# Reading a minibinder's interface with Coil containing protein

The starting design is an 89-residue minibinder that meets its target, Coil containing protein, with three helices and a loop.

Target sequence, possibly one domain of the protein: MAIKTLNKYRDSKGEEHLIAEMKTAKLTKAYQSNFAKLKTVKRAIKVKGYANPVQERRVKELDLVVKSLKAELVIRNPFDLDGILNHGI

Starting design: SEKEKEALKNKLKKLVKAYIKARKAGDKAEIERVMAQLDQAMDEAFDYLDENGLLDEGAEIEPELQSILTIVFKIMINYDSDDFAFFSN

Structure prediction before any mutation:
């Protein structure tokens, strides 16, 4: 079975981008935004106790988007812990 | 509210500092404790963003909060990489 990831991302303005070609700053904001949206929808479902069909579709779509954006971020700059550890905040 | 935002920023900053200290010490138990607290604090952050209409990637988040969130996301991505079971047999 093929592992499904997206090669395109549609931003909040409706513009399509090839994930591999997105600038890292935009890719990072897109990841953060969609991650936050996914967690927020999942928590709303948990509070309500069930997901309606719209929420089910939204969770599946967001999960795929988040995983696809994360995968590209990991490839490019998986981790800059040395900077964080050496300089702090 | 501004009080809620400032409290959130301060909580996240303290947790990032605790994470840095725990990582430098190699204290796995403390790393796990801090990461659980970061996960909870990020839920609070996402609630704040959602309540204020700031979840979209084009939203203008106050710069200090945006910087802190980006650092926390980097920490979370790093933690997931260190915890991937398929690499630790």
């Amino acid at each position: 079975m093929a592992i499904k990831t997206l090669n395109k991302y549609r931003d909040s303005k409706g513009e399509e981008h090839l994930i591999a070609e997105m600038k890292t700053a935009k890719l990072t904001k897109a990841y953060q935004s969609n991650f936050a949206k996914l967690k927020t929808v999942k928590r709303a479902i948990k509070v309500k106790g069930y997901a309606n069909p719209v929420q089910e579709r939204r969770v599946k779509e967001l999960d795929l988007v988040v995983k696809s954006l994360k995968a590209e971020l990991v490839i490019r700059n998986p981790f800059d812990l040395d900077g964080i550890l050496n300089h702090g905040i | 509210s501004e009080k809620e935002k400032e409290a959130l920023k301060n909580k996240l900053k303290k947790l990032v500092k605790a994470y840095i200290k725990a990582r430098k010490a190699g204290d796995k138990a403390e790393i796990e404790r801090v990461m659980a607290q970061l996960d909870q604090a990020m839920d609070e952050a996402f609630d704040y963003l959602d309540e204020n209409g700031l979840l979209d990637e084009g939203a203008e988040i106050e710069p200090e909060l945006q910087s802190i969130l980006t650092i926390v996301f980097k920490i979370m991505i790093n933690y997931d990489s260190d915890d991937f079971a398929f690499f630790s047999n």

All structures and binding outcomes here are computed predictions, and none is a laboratory measurement.

The binder's helix 1 lies against target I84, L85 and I89, while helix 2 offers acidic side chains to target K39 and R43. The following loop reaches toward target Y9, and helix 3 runs across target Y31, Q32 and F35. Each step mutates the best design so far and is compared with it.

## Step 1: F46->L

Q: What does F46->L do in helix 2?

A: It ranks far worse. Binder F46 rests against target F35, A36 and K39, and with leucine no reliable binding pose emerges. The smaller side chain probably covers this patch less well than the ring.

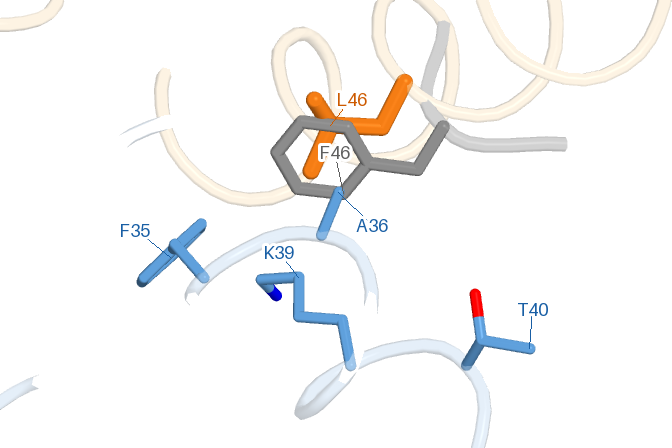
F46->L, with the old side chain in gray, the new in orange, and target F35, A36, K39 and T40 in blue. In every panel, a dashed line is a polar contact in that particular model; some don't hold up in repeat predictions, and the text doesn't count them.

## Step 2: Y19->F/E57->G

Q: How does Y19->F/E57->G fare, in helix 1 and the loop?

A: The pair is predicted to diminish binding greatly, leaving the binder's placement uncertain. Binder Y19 only grazes target L81, whereas E57 hydrogen-bonds to target Y9 and forms a salt bridge with target K26. Losing the glutamate seems the likelier cause, but the two effects are not separated.

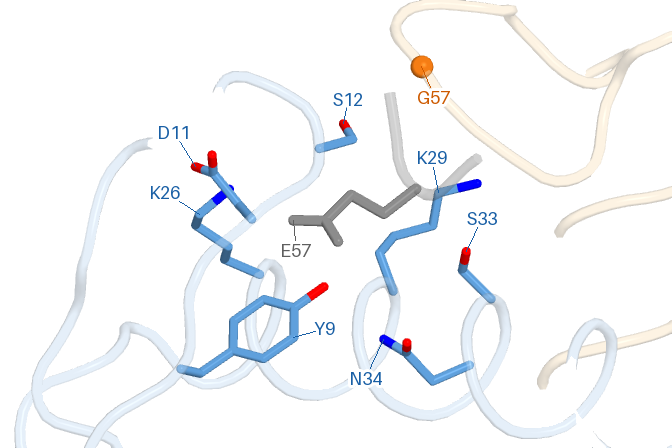
E57->G overlaid on the earlier pose, near target Y9, K26 and S33.

## Step 3: K74->R

Q: What follows from K74->R in helix 3?

A: The ranking is about the same, and the mutation is not kept. Lysine lies against target I84, which arginine only brushes. The positive charge is preserved, and that contact appears to matter little.

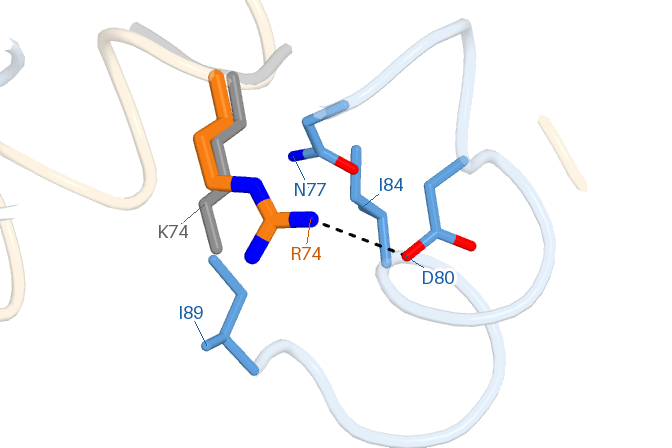
K74->R beside target N77, D80, I84 and I89.

## Step 4: Y19->K/D43->G

Q: Where does Y19->K/D43->G rank?

A: Far worse, with no dependable pose. Binder D43 pairs with target K39 and contacts target R43. Glycine removes that charge and may loosen helix 2, while lysine puts a charge near the nonpolar target L81. Either could contribute.

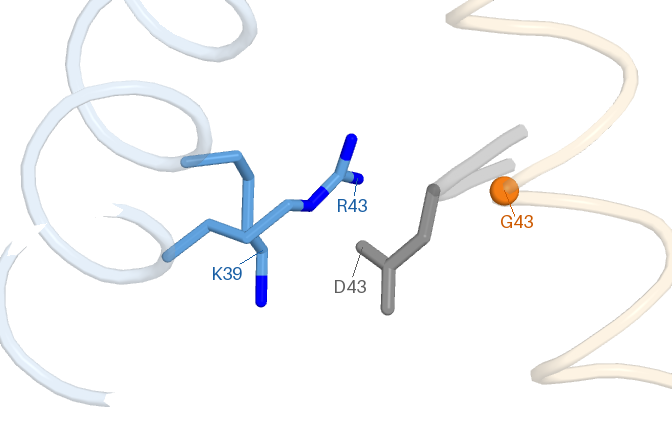
D43->G with target K39 and R43.

## Step 5: E57->V/A59->P

Q: How does the loop respond to E57->V/A59->P?

A: These mutations are expected to reduce affinity sharply, and the complex cannot be modelled with confidence. Valine cannot reproduce the glutamate's hydrogen bond to target Y9. Binder A59 only skims target K29, but proline restricts the backbone and might reshape the loop.

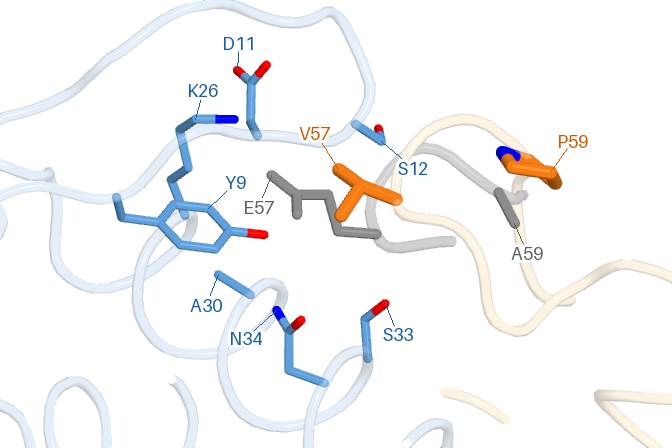
E57->V/A59->P overlaid on the earlier pose, near target Y9, K26 and S33.

## Step 6: K24->H/L69->P

Q: What happens with K24->H/L69->P, in helices 1 and 3?

A: The design ranks far worse and has no clear pose. Binder K24 hydrogen-bonds to the backbone of target L85, which histidine may not reach. Binder L69 makes little contact with target Q32, yet proline there could disrupt helix 3.

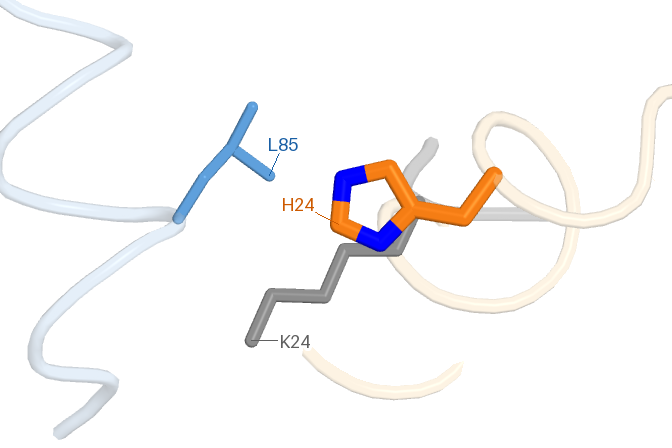
K24->H overlaid on the earlier pose, beside target L85.

## Step 7: I77->V

Q: What is the effect of I77->V in helix 3?

A: It is predicted to diminish binding severely. Binder I77 sits against target Y31, and the valine variant cannot be placed reliably. Valine is just one carbon smaller, which suggests that reach matters here.

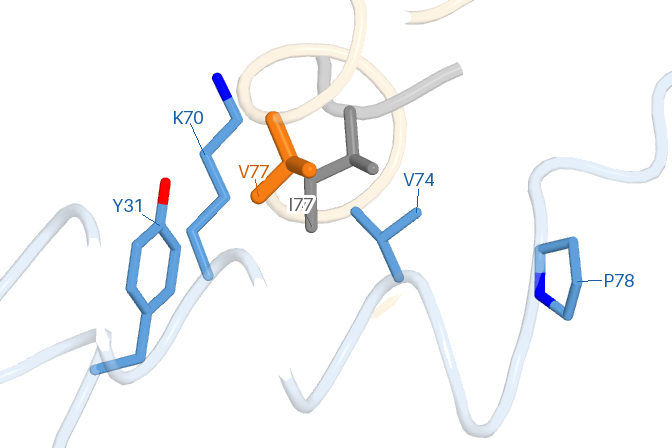
I77->V among target Y31, K70, V74 and P78.

## Step 8: L69->I

Q: And what of L69->I, on the same helix?

A: It ranks far better and replaces the starting design as the best design so far. Both side chains merely graze target Q32, so the local contact does not explain the gain.

Elsewhere, binder K17 meets target I89, and binder E57 gains contact with target K29 and a hydrogen bond to the backbone of target S12. Binder K74 leaves target I84. Isoleucine, which branches closer to the backbone, may subtly shift how the binder sits.

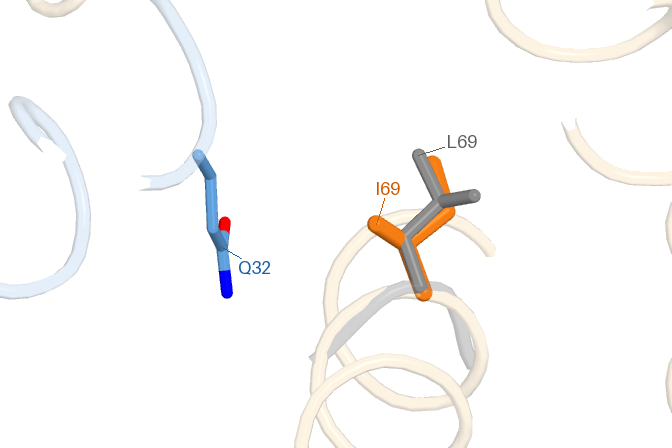
L69->I next to target Q32.

## Step 9: N78->R

Q: With I69 carried forward, how does N78->R do in helix 3?

A: It is expected to reduce affinity. Binder N78 touches target L81 and hydrogen-bonds to the backbone of target F79. Arginine keeps only the L81 contact, and binder K13 and K17 lose target I89. The short amide seems to fit this spot better.

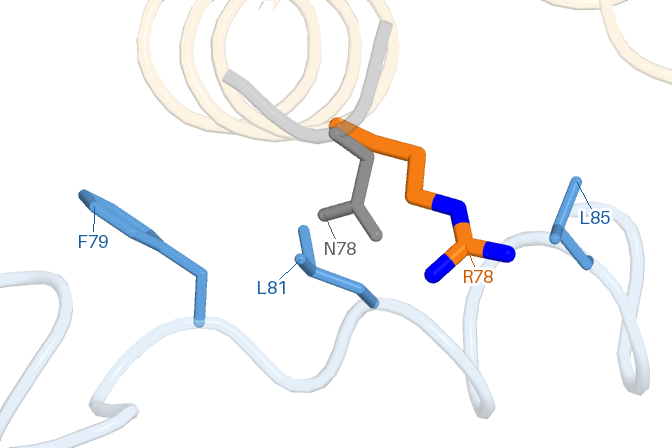
N78->R with target F79, L81 and L85.

## Step 10: I71->W

Q: What comes of I71->W in helix 3?

A: This variant ranks worse. Isoleucine touches target I84 and I89, but tryptophan retains only I89, and the binder's loop loses contacts with target S12. The bulky ring may disturb the fit.

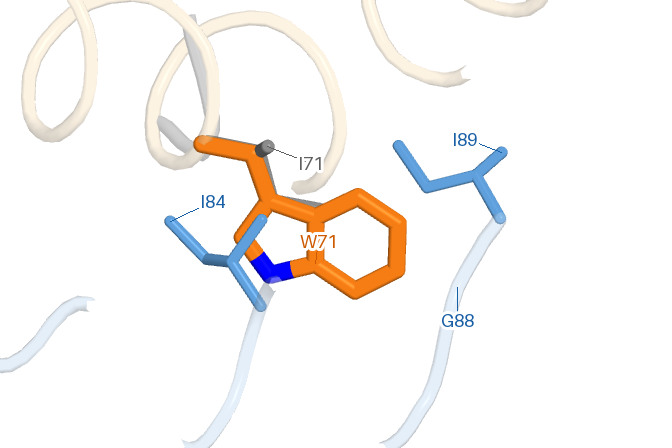
I71->W with target I84, G88 and I89.

## Step 11: F73->V

Q: How does F73->V, also in helix 3, compare?

A: The mutation is predicted to diminish binding. Phenylalanine spans target Y31, Q32 and F35, while valine reaches only Y31. Loop contacts shift too, apparently without making up for the lost ring.

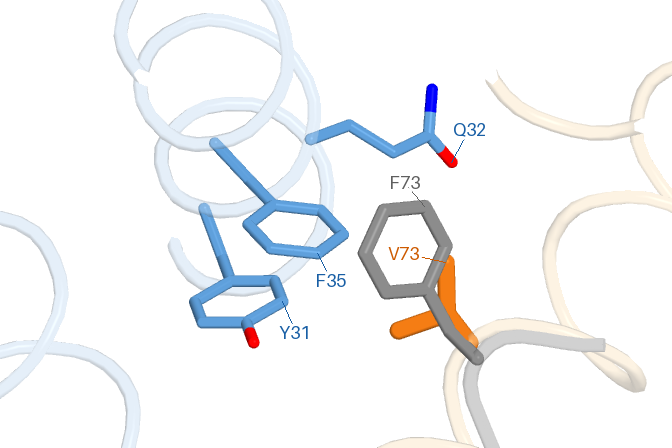
F73->V facing target Y31, Q32 and F35.

## Step 12: E57->R

Q: What does the charge reversal E57->R do?

A: It ranks far worse, and no trustworthy pose remains. Binder E57 nestles among target Y9, D11, S12, K29 and A30, hydrogen-bonding to Y9 and the S12 backbone. Target D11 might seem to invite a positive charge, but arginine is probably too long, or repelled by target K26 and K29.

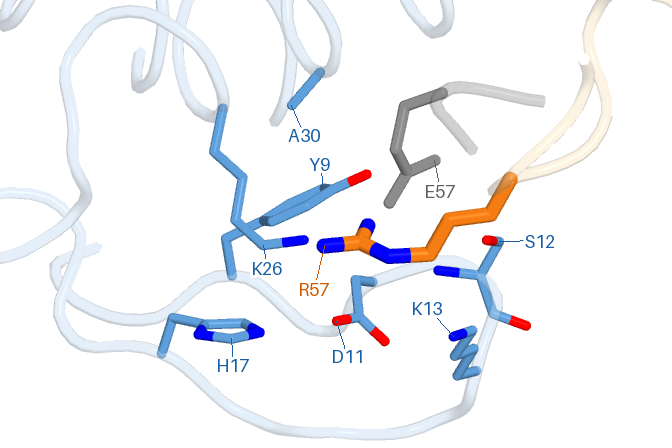
E57->R overlaid on the earlier pose, near target Y9, D11, S12 and K26.

## Step 13: I20->F/D39->Q

Q: How do helices 1 and 2 take I20->F/D39->Q?

A: The pair is expected to reduce affinity greatly, with the pose left unresolved. Binder I20 fits against target I84 and L85, where phenylalanine may be crowded. Neutral glutamine cannot keep binder D39's salt bridge to target K39. Neither cause is isolated.

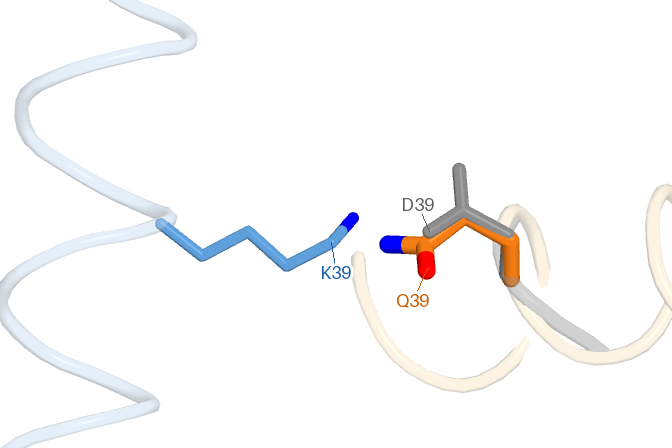
D39->Q overlaid on the earlier pose, beside target K39.

## Step 14: M76->V

Q: Where does M76->V in helix 3 rank?

A: Far worse, with no reliable placement. Binder M76 touches target F35 in the starting design but has no steady contact in the best design so far, so contacts do not explain this. Valine may suit the helix or the binder's own packing poorly.

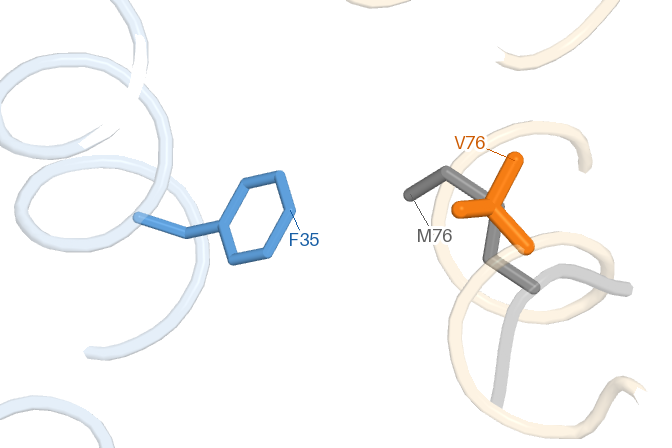
M76->V overlaid on the earlier pose, near target F35.

## Step 15: F46->Y/D80->E

Q: What results from F46->Y/D80->E, in helices 2 and 3?

A: Together they are predicted to diminish binding strongly. Tyrosine still meets target F35, A36 and K39, and glutamate keeps the salt bridge to target K70 while adding contact with target V74. These local contacts leave the drop unexplained. Farther away, binder E57 and Q66 lose hydrogen bonds to target S12 and K29 respectively, hinting at a shifted fit.

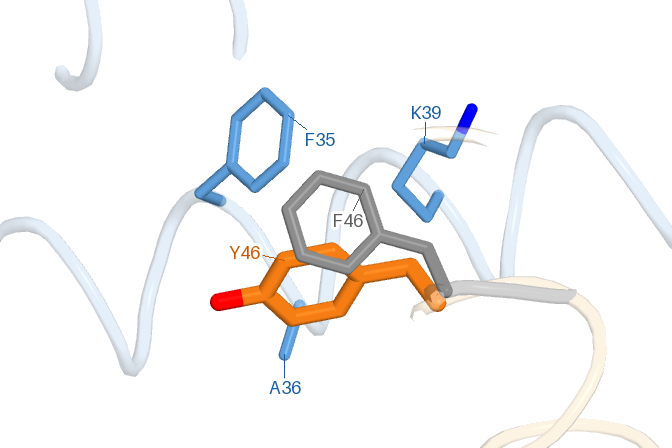
F46->Y with target F35, A36 and K39, the old binder overlaid on the new pose.

## Step 16: F46->L/E57->D

Q: How does F46->L/E57->D turn out?

A: It ranks far worse. Leucine holds target F35 and A36 but loses target K39. Aspartate hydrogen-bonds to target Y9 and S12 but gives up the glutamate's wider packing. Both seem too short, although step 1 suggests that leucine alone could account for the drop.

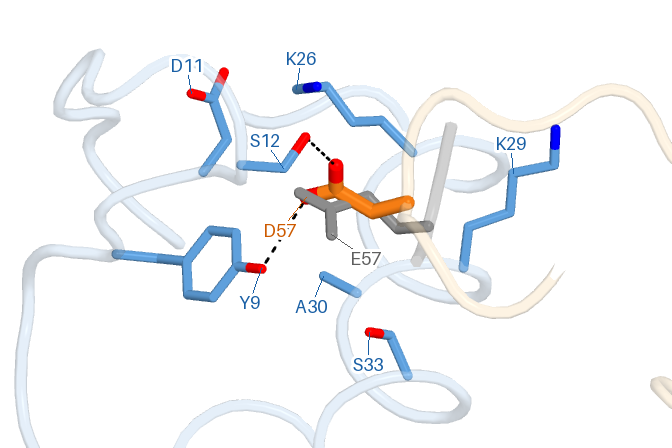
E57->D among target Y9, D11, S12, K29 and A30.

## Step 17: A59->E/K74->F

Q: What does A59->E/K74->F bring to the loop and helix 3?

A: It is expected to enhance affinity and becomes the best design so far. Binder position 59 keeps its backbone hydrogen bond to target K29. Binder K74 touches only target F79, whereas F74 reaches target T28, P78 and F79.

Binder I71 also moves from target I84 to F79, binder I77 loses target F79, and binder Y19 gains target L85. An aromatic ring plausibly suits this largely nonpolar patch, but neither mutation is tested alone.

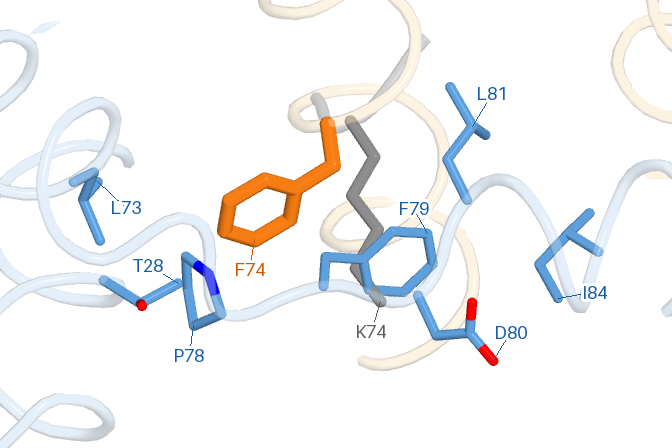
K74->F with target T28, P78, F79 and their neighbors.

## Step 18: I20->A/F73->Y

Q: With E59 and F74 carried forward, how does I20->A/F73->Y fare?

A: The combination ranks worse. Alanine keeps target L85 but loses target I84 and G88. Tyrosine preserves the ring's contacts and adds a hydrogen bond to the backbone of target Q32, while binder R23 gains a salt bridge to target D82. The lost packing may outweigh these gains, or the hydroxyl may carry its own cost.

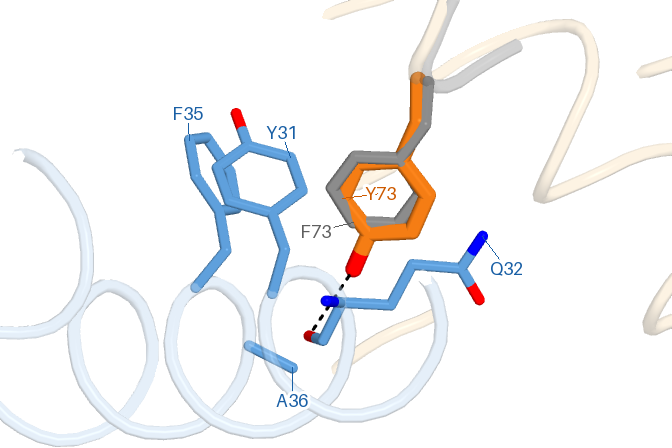
F73->Y with target Y31, Q32, F35 and A36.

## The resulting design: A59->E/L69->I/K74->F

The overall best design carries A59->E/L69->I/K74->F. It ranks far better than the start, and its interface is predicted with confidence.

Final sequence: SEKEKEALKNKLKKLVKAYIKARKAGDKAEIERVMAQLDQAMDEAFDYLDENGLLDEGEEIEPELQSIITIVFFIMINYDSDDFAFFSN

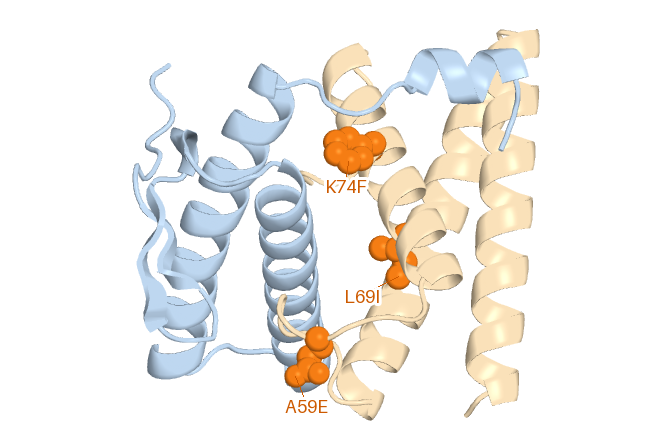
The final complex, with the target pale blue, the binder pale orange and the side chains that differ from the start as orange spheres.

## What this target wants

The predictions favor phenylalanine at binder positions 46 and 73, against the target helix bearing Y31 and F35. On binder helix 3, they favor isoleucine at 69, 71 and 77, methionine at 76 and asparagine at 78. Binder F74, facing target P78 and F79, is favored in company with E59.

Among polar contacts, the predictions favor glutamate at binder position 57, reaching target Y9. The best design also retains binder D39, D43 and D47 opposite target K39 and R43, and binder I20 against target I84 and L85, though none of these is tested alone.

The predictions argue against shrinking binder residues 46, 73, 76 or 77, and against tryptophan at 71 or arginine at 57 or 78. Glycine and proline also warrant caution, since every pair introducing one ranks far worse.